# Fitting a nanobody to an enterococcal YxeA family protein

A surface that mixes charged side chains, hydrophobic groups and exposed backbone sets a binder competing demands. It must cover the nonpolar parts while supplying partners for the polar groups it takes out of water. A YxeA family protein from Enterococcus presented this problem to a 124-residue nanobody. All structures and outcomes described here were computed, and no affinity was measured.

Target sequence: MKKIIFTALPFLLASGGIFYWYHDNYGTNDYYTKINQAGTRTYIGEGAGHKVYKYRYKLASFNACGEELDIDFNSRKDHPMKKDAYLIVHVNHKKGVMGWEEIAKSQLPKKAENHLN

Starting nanobody sequence: QVQLVESGGGLVQAGDSLTLSCAASGRTDSIVTMGWFRQHPGKEREFVASISLSLGSTYYADSVKGRFTISRDDVKNMVYLQMNSLKPEDTAVYYCAAIAGGGYPNDPDYYDYWGQGTQVTVSS

Here is the predicted structure of the unmutated complex.
Amino acid sequence: MKKIIFTALPFLLASGGIFYWYHDNYGTNDYYTKINQAGTRTYIGEGAGHKVYKYRYKLASFNACGEELDIDFNSRKDHPMKKDAYLIVHVNHKKGVMGWEEIAKSQLPKKAENHLN
Amino acid sequence: QVQLVESGGGLVQAGDSLTLSCAASGRTDSIVTMGWFRQHPGKEREFVASISLSLGSTYYADSVKGRFTISRDDVKNMVYLQMNSLKPEDTAVYYCAAIAGGGYPNDPDYYDYWGQGTQVTVSS
Repeated sequence: MKKIIFTALPFLLASGGIFYWYHDNYGTNDYYTKINQAGTRTYIGEGAGHKVYKYRYKLASFNACGEELDIDFNSRKDHPMKKDAYLIVHVNHKKGVMGWEEIAKSQLPKKAENHLN
Repeated sequence: QVQLVESGGGLVQAGDSLTLSCAASGRTDSIVTMGWFRQHPGKEREFVASISLSLGSTYYADSVKGRFTISRDDVKNMVYLQMNSLKPEDTAVYYCAAIAGGGYPNDPDYYDYWGQGTQVTVSS
């Protein structure tokens, strides 16, 4: 019984450390925003012998509790994102915006919606 | 990298049902959306359905609304397309696809990963 406890405890602590590291490096928290700016066409670099441009957005975003986070991210294409679209944005505190999806206004949490209209 | 493998295609009669499956493997933690497209002979791929992996919300092309249902199994990393009341015009190669990062679910240009496709044939 004591041998099982001694072997299980280091395993549980190591598993907790690996879980924390993974979440800290790859986990995201959800924020909500509105594309209420035109974006800035920004040179990103070169790809396949061509200059690559995307539109940069600096927006206020709000989580389900209404807490604000300023986000800074680029469009994925060389054209603006849809004006007045609502997004859920997946933010990692170290890496920034990791992804986004367009959502309907009805899908906004109430506290986030209060800040976005 | 992400790999997508479709299964469940085949030959069925008009009015029948069929379920397509898509197994995702690899670095799937960046995937925000999975969807189904189809390509009729000689035509461009067209949007069929999508599901948000964060919210569970679903979108459907008008031509399949009420007949098709997209769903997911997070434990198995699977996405399904239940196709009911099949019509001959549903005959196409069906592709599973996934968005990494961000995109609009009905625009194929935003999908980063694509399966090889599975043939669905609906005879009258």

Residues are numbered sequentially along each chain, without an antibody numbering scheme. In the starting model, the nanobody's CDR1 and CDR2 loops converged on target E101, while CDR3 met target W100 and E102 and reached the basic loop residues R76, K77 and K82. Each step made one swap in the nanobody and was compared with the baseline, the best design up to that point.

## The middle of CDR3 and the flank of CDR2

The first step, G103R in CDR3, sent computed binding sharply down. The glycine had only grazed target W100, and with arginine the complex could not be modelled reliably. One possible reading was that a long side chain had no room so close to the target strand.

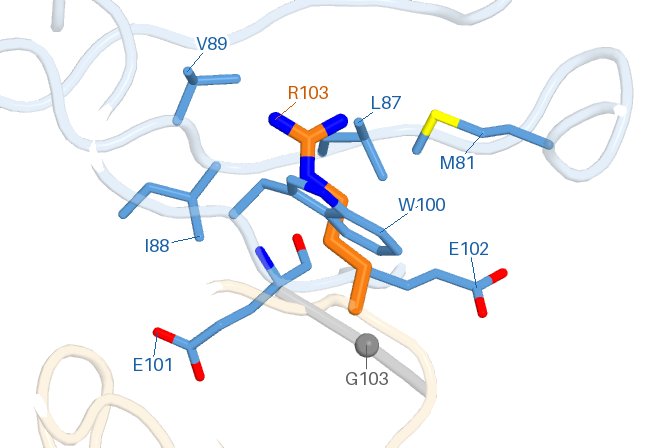
G103R laid onto the earlier pose near target W100, E101 and E102, with the old side chain gray, the new one orange and target residues blue. Only one of the repeated predictions is pictured each time, with dashes for its possible hydrogen bonds; the description keeps to bonds found in a majority of the models.

With S57Y in CDR2, predicted affinity decreased. Serine had made a hydrogen bond to Q107, in a target helix, whereas tyrosine merely rested against that residue. The added ring surface apparently did not make up for the polar contact.

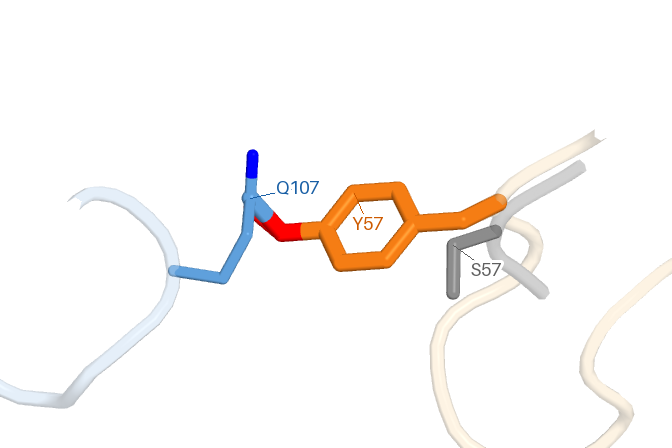
S57Y beside target Q107.

The predicted effect of G103Y was strongly negative. In place of glycine's light touch on target W100, the aromatic ring left the nanobody without a dependable placement. Since charged and neutral replacements behaved alike, bulk or backbone geometry seemed a likelier cause than charge.

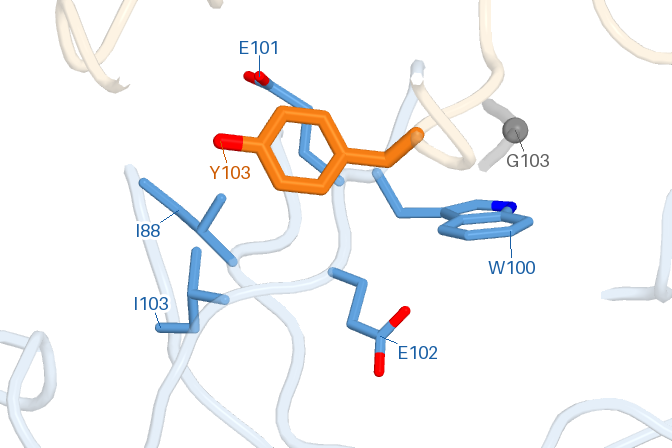
G103Y laid onto the earlier pose near target I88, W100, E101 and E102.

## CDR1 and the far end of CDR3

T33H in CDR1 increased predicted affinity and entered the baseline. Threonine had scarcely reached target E101, but histidine, which is longer and can donate a hydrogen bond from its ring, bonded to it. Elsewhere, nanobody V32 gained contact with target H90, and nanobody G103 formed backbone hydrogen bonds with the backbones of target W100 and E102. Although nanobody A100 lost its backbone bond to target R76, the swap appeared to seat the loops more closely against the strand.

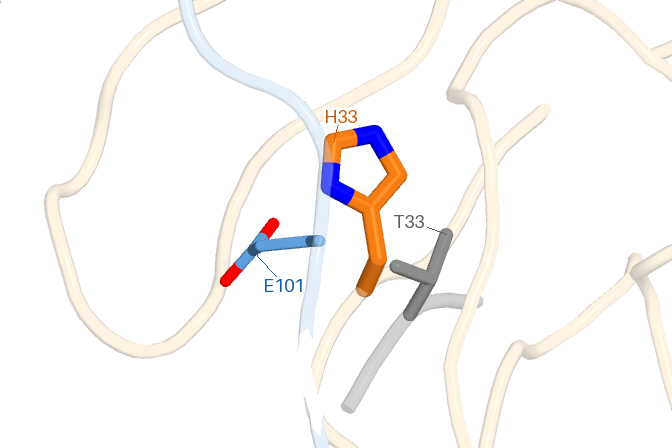
T33H beside target E101.

Computed binding fell steeply with Y110E in CDR3. The tyrosine had lain against target R76, K77 and W100 while its backbone bonded to R76, and the glutamate variant had no trustworthy docked structure. An acid might seem a natural partner for two basic residues, but the broad ring probably provided a surface that charge could not replace.

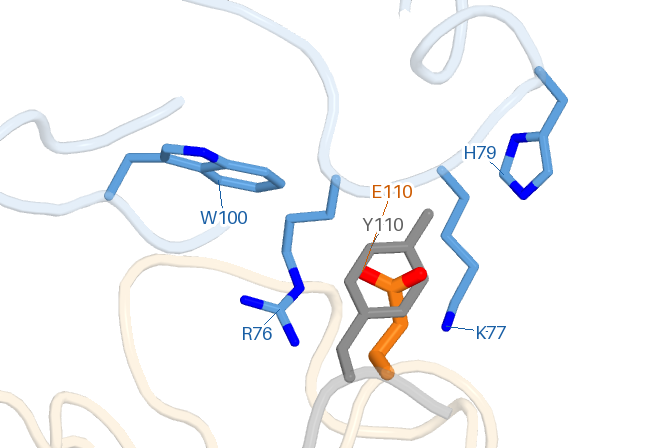
Y110E among target R76, K77, H79 and W100.

N106H, also in CDR3, left predicted affinity essentially unchanged, and the baseline kept its asparagine. Neither residue touched the target consistently. Nanobody Y110 lost its contact with target W100, at no evident cost.

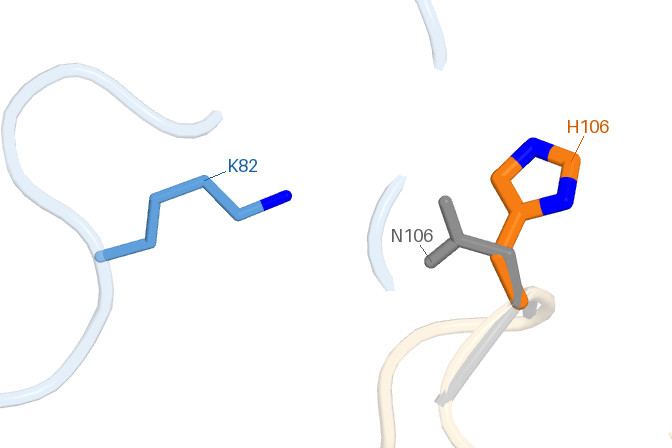
N106H near target K82.

## Around target E101 and the neighboring strand residues

S54H in CDR2 was expected to reduce affinity greatly. Serine had been hydrogen-bonded to target E101, and histidine gave up that bond to lean on target H90. Nanobody A100 regained its backbone bond to target R76, but this did not compensate. Histidine had suited position 33, yet here a short hydroxyl side chain seemed better placed to reach the same glutamate.

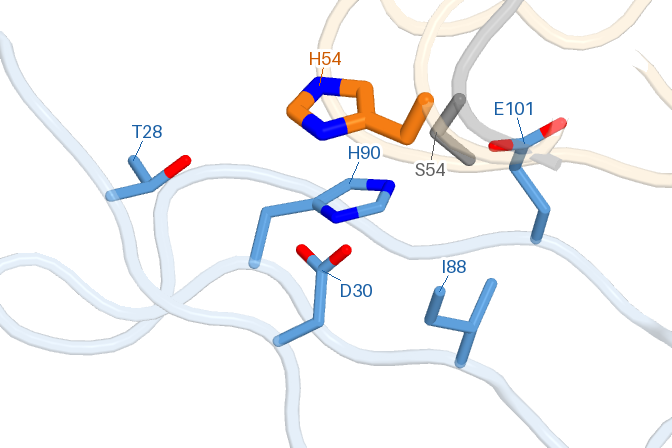
S54H near target I88, H90 and E101.

For A100M in CDR3, computed binding went down. Alanine had brushed target M98, while the longer methionine found no lasting contact at all. So small a change in contacts did not readily explain the decrease.

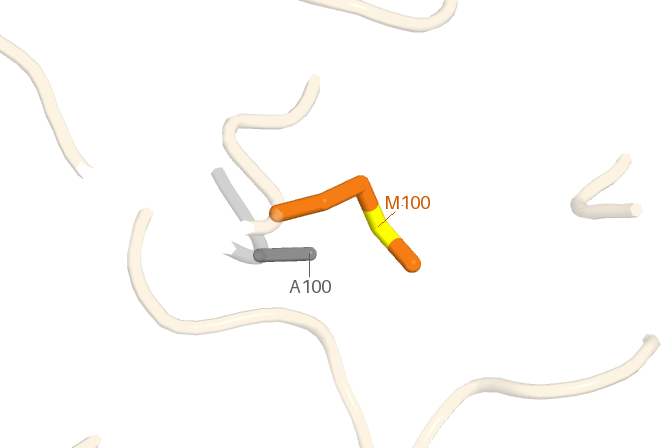
A100M, with no target residue close enough to be drawn.

H33K had a large negative predicted effect. Histidine's hydrogen bond to target E101 gave way to a complex whose arrangement was uncertain. Lysine could in principle have formed a salt bridge, so the result suggested that the reach and shape of the donor mattered more than a positive charge.

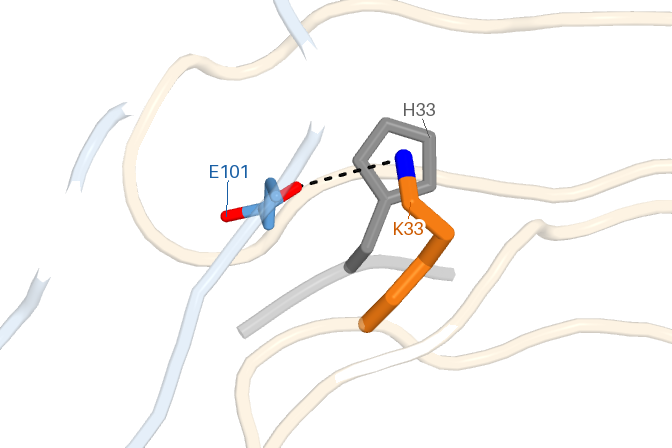
H33K beside target E101.

Computed binding went up with V32L in CDR1, and the swap joined T33H in the baseline. Valine had touched only target H90, whereas leucine spanned H90, G99 and E101. Its extra carbon probably let it fill a shallow space over the strands, helped by the absence of a side chain on target G99.

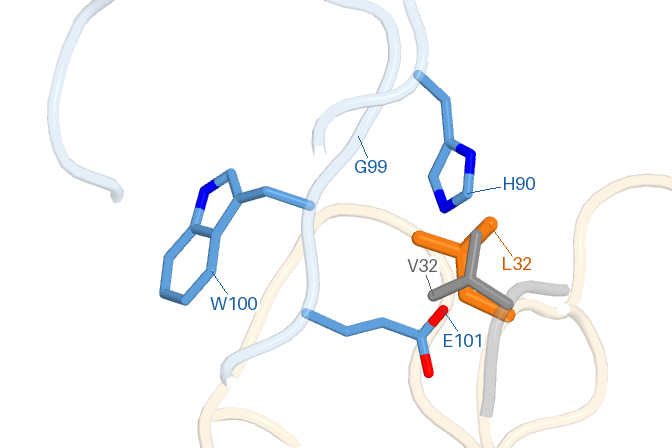
V32L against target H90, G99, W100 and E101.

## The CDR3 backbone and adjacent side chains

G103L lowered predicted affinity drastically. In the baseline, this glycine made backbone hydrogen bonds to target W100 and E102, much as neighboring strands do in a sheet. With leucine, no credible binding mode emerged, consistent with a position too confined for a bulky side chain of any chemistry.

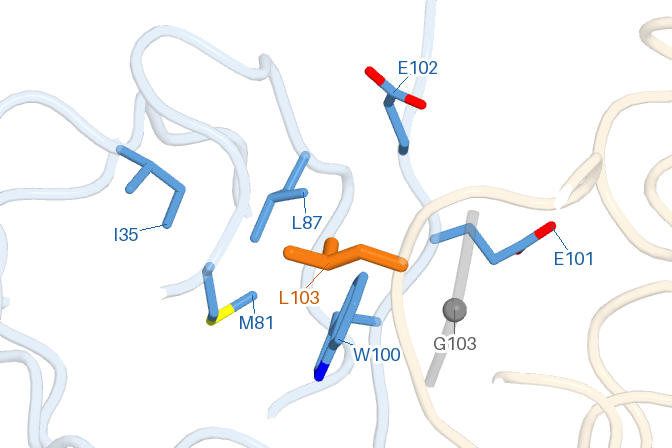
G103L laid onto the earlier pose near target M81, L87, W100 and E102.

G101F was expected to enhance affinity and was carried forward alongside T33H and V32L. Phenylalanine preserved glycine's backbone hydrogen bond to target W100 and added contact with target R76. Aromatic rings often lie favorably against arginine, and this position evidently had room for one. Two glycines close together in the same loop thus responded very differently to added bulk.

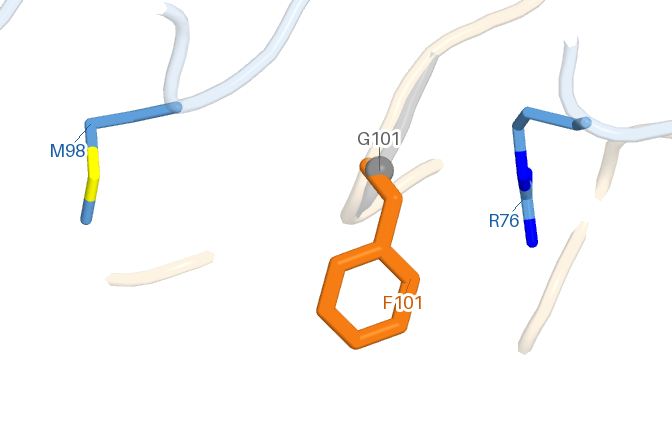
G101F near target R76 and M98.

## The hydrophobic contacts of CDR2 and CDR1

The predicted effect of L55I in CDR2 was neutral, so leucine stayed. It had contacted target I88 and I103, while isoleucine contacted I103 and Q107. The two isomers seemed to trade one patch of surface for another of similar value.

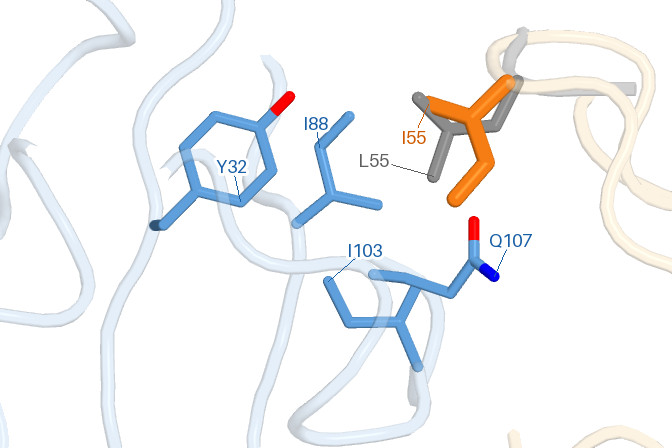
L55I among target Y32, I88, I103 and Q107.

With L32N, computed binding dropped a long way. Asparagine kept the contact with target E101 but lost those with H90 and G99. In CDR3, nanobody F101 picked up contacts with target M98, G99 and W100, while nanobody G103 lost its backbone bond to W100 and nanobody Y110 its contact with that residue. Asparagine resembles leucine in shape, so position 32 appeared to need nonpolar character as well as reach.

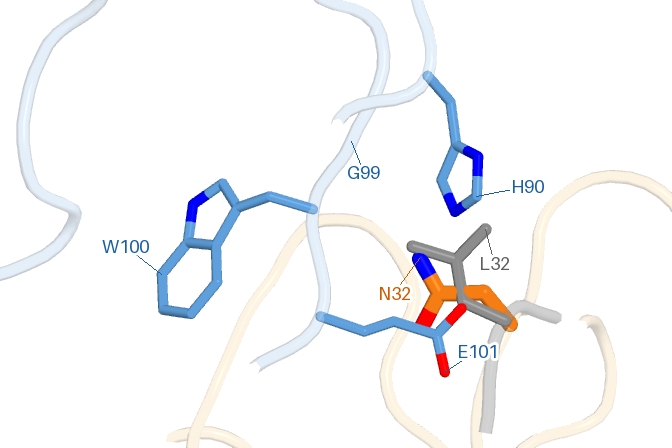
L32N near target H90, G99, W100 and E101.

## CDR3 along target W100 and E102

Y104R produced a large decrease in predicted affinity. Tyrosine had nestled against target K82, W100 and E102 and hydrogen-bonded to the backbone of K82. Arginine retained contact with E102 and formed a salt bridge to it, but lost the other interactions and brought a positive charge close to K82. Lost ring contacts and charge repulsion plausibly outweighed the new ion pair.

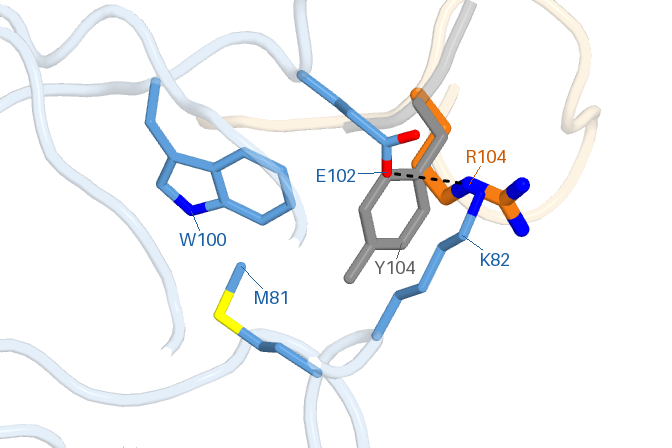
Y104R near target K82, W100 and E102.

G103A was expected to reduce affinity severely. Alanine kept both backbone hydrogen bonds to target W100 and E102 and added contact with E101, while nanobody F101 gained contacts with target M98 and G99. The contacts alone therefore did not explain the loss. Taken with the arginine, tyrosine and leucine variants, it suggested that even a methyl group crowded this position, or that the loop needed a conformation accessible mainly to glycine.

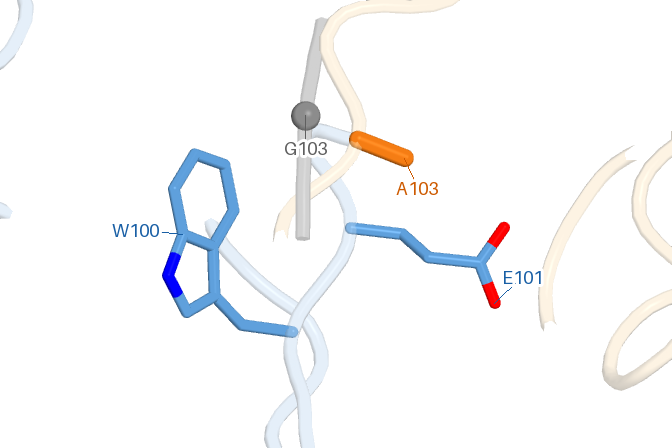
G103A beside target W100 and E101.

Computed binding also went far down with G102S. Serine retained glycine's backbone bond to target R76, touched R76 and W100, and added hydrogen bonds to W100, including its backbone. However, nanobody F101 lost its own backbone bond to W100. The hydroxyl may have competed with the pairing of the two main chains, making the additional contacts a poor exchange.

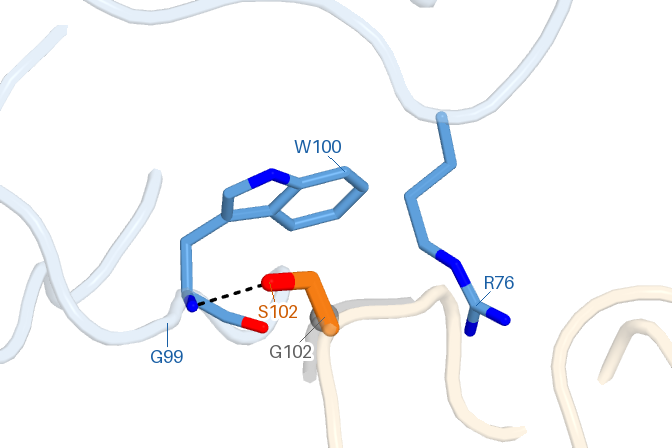
G102S near target R76, G99 and W100.

The predicted effect of Y104T was heavily negative. Threonine touched and hydrogen-bonded to target E102 but no longer reached K82 or W100 as tyrosine had. Because this neutral residue fared badly too, repulsion could not be the whole explanation at position 104. The feature both replacements lacked was a ring spanning the three target residues with a hydroxyl at its tip.

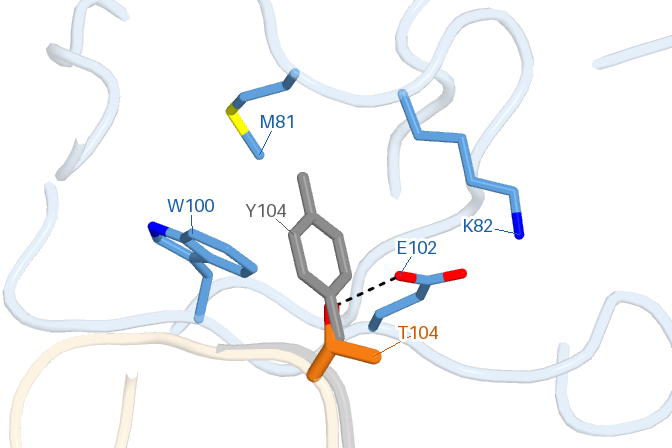
Y104T near target K82, W100 and E102.

## The assembled interface

The best design was the last baseline, T33H + V32L + G101F. Its predicted affinity was far above that of the starting nanobody, and its interface was modelled with confidence.

Final nanobody sequence: QVQLVESGGGLVQAGDSLTLSCAASGRTDSILHMGWFRQHPGKEREFVASISLSLGSTYYADSVKGRFTISRDDVKNMVYLQMNSLKPEDTAVYYCAAIAFGGYPNDPDYYDYWGQGTQVTVSS

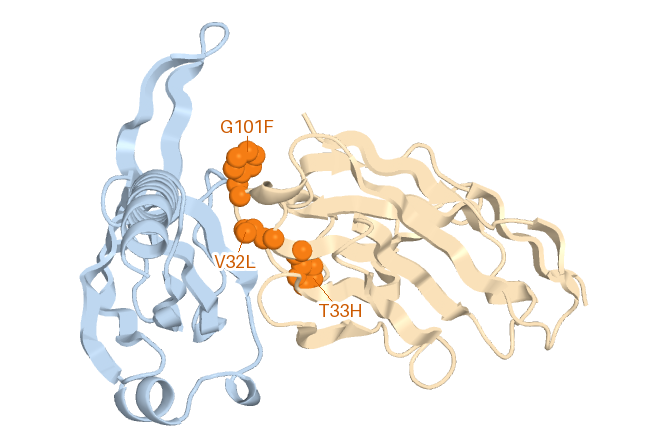
The whole final complex, with the target pale blue, the nanobody pale orange and the side chains that differ from the start as orange spheres.

The predictions favored a binder that paired its backbone with the target strand at W100 and E102. Nanobody positions 101 and 103 supplied those bonds, and glycine was preferred at both 102 and 103. Around this segment, the models favored aromatic side chains: F101 against target R76, Y104 across target K82, W100 and E102, and Y110 over target R76, K77 and W100. Nanobody D109 and D112 also engaged the basic loop, through a backbone bond to target K77 and a salt bridge to target R76 respectively, but neither was varied.

Target E101 was best served by well-placed hydrogen bond donors, namely nanobody H33 and S54, accompanied by the untested S52. Nearby, the predictions favored leucine at nanobody position 32 to cover target H90 and G99, accepted leucine or isoleucine at 55, and preferred small residues at 57 and 100. They argued against adding side chains at 102 or 103, putting a polar amide at 32, replacing the serine at 54 with a bulky residue, and trading a fitted ring at 33, 104 or 110 for a charge that merely looked complementary.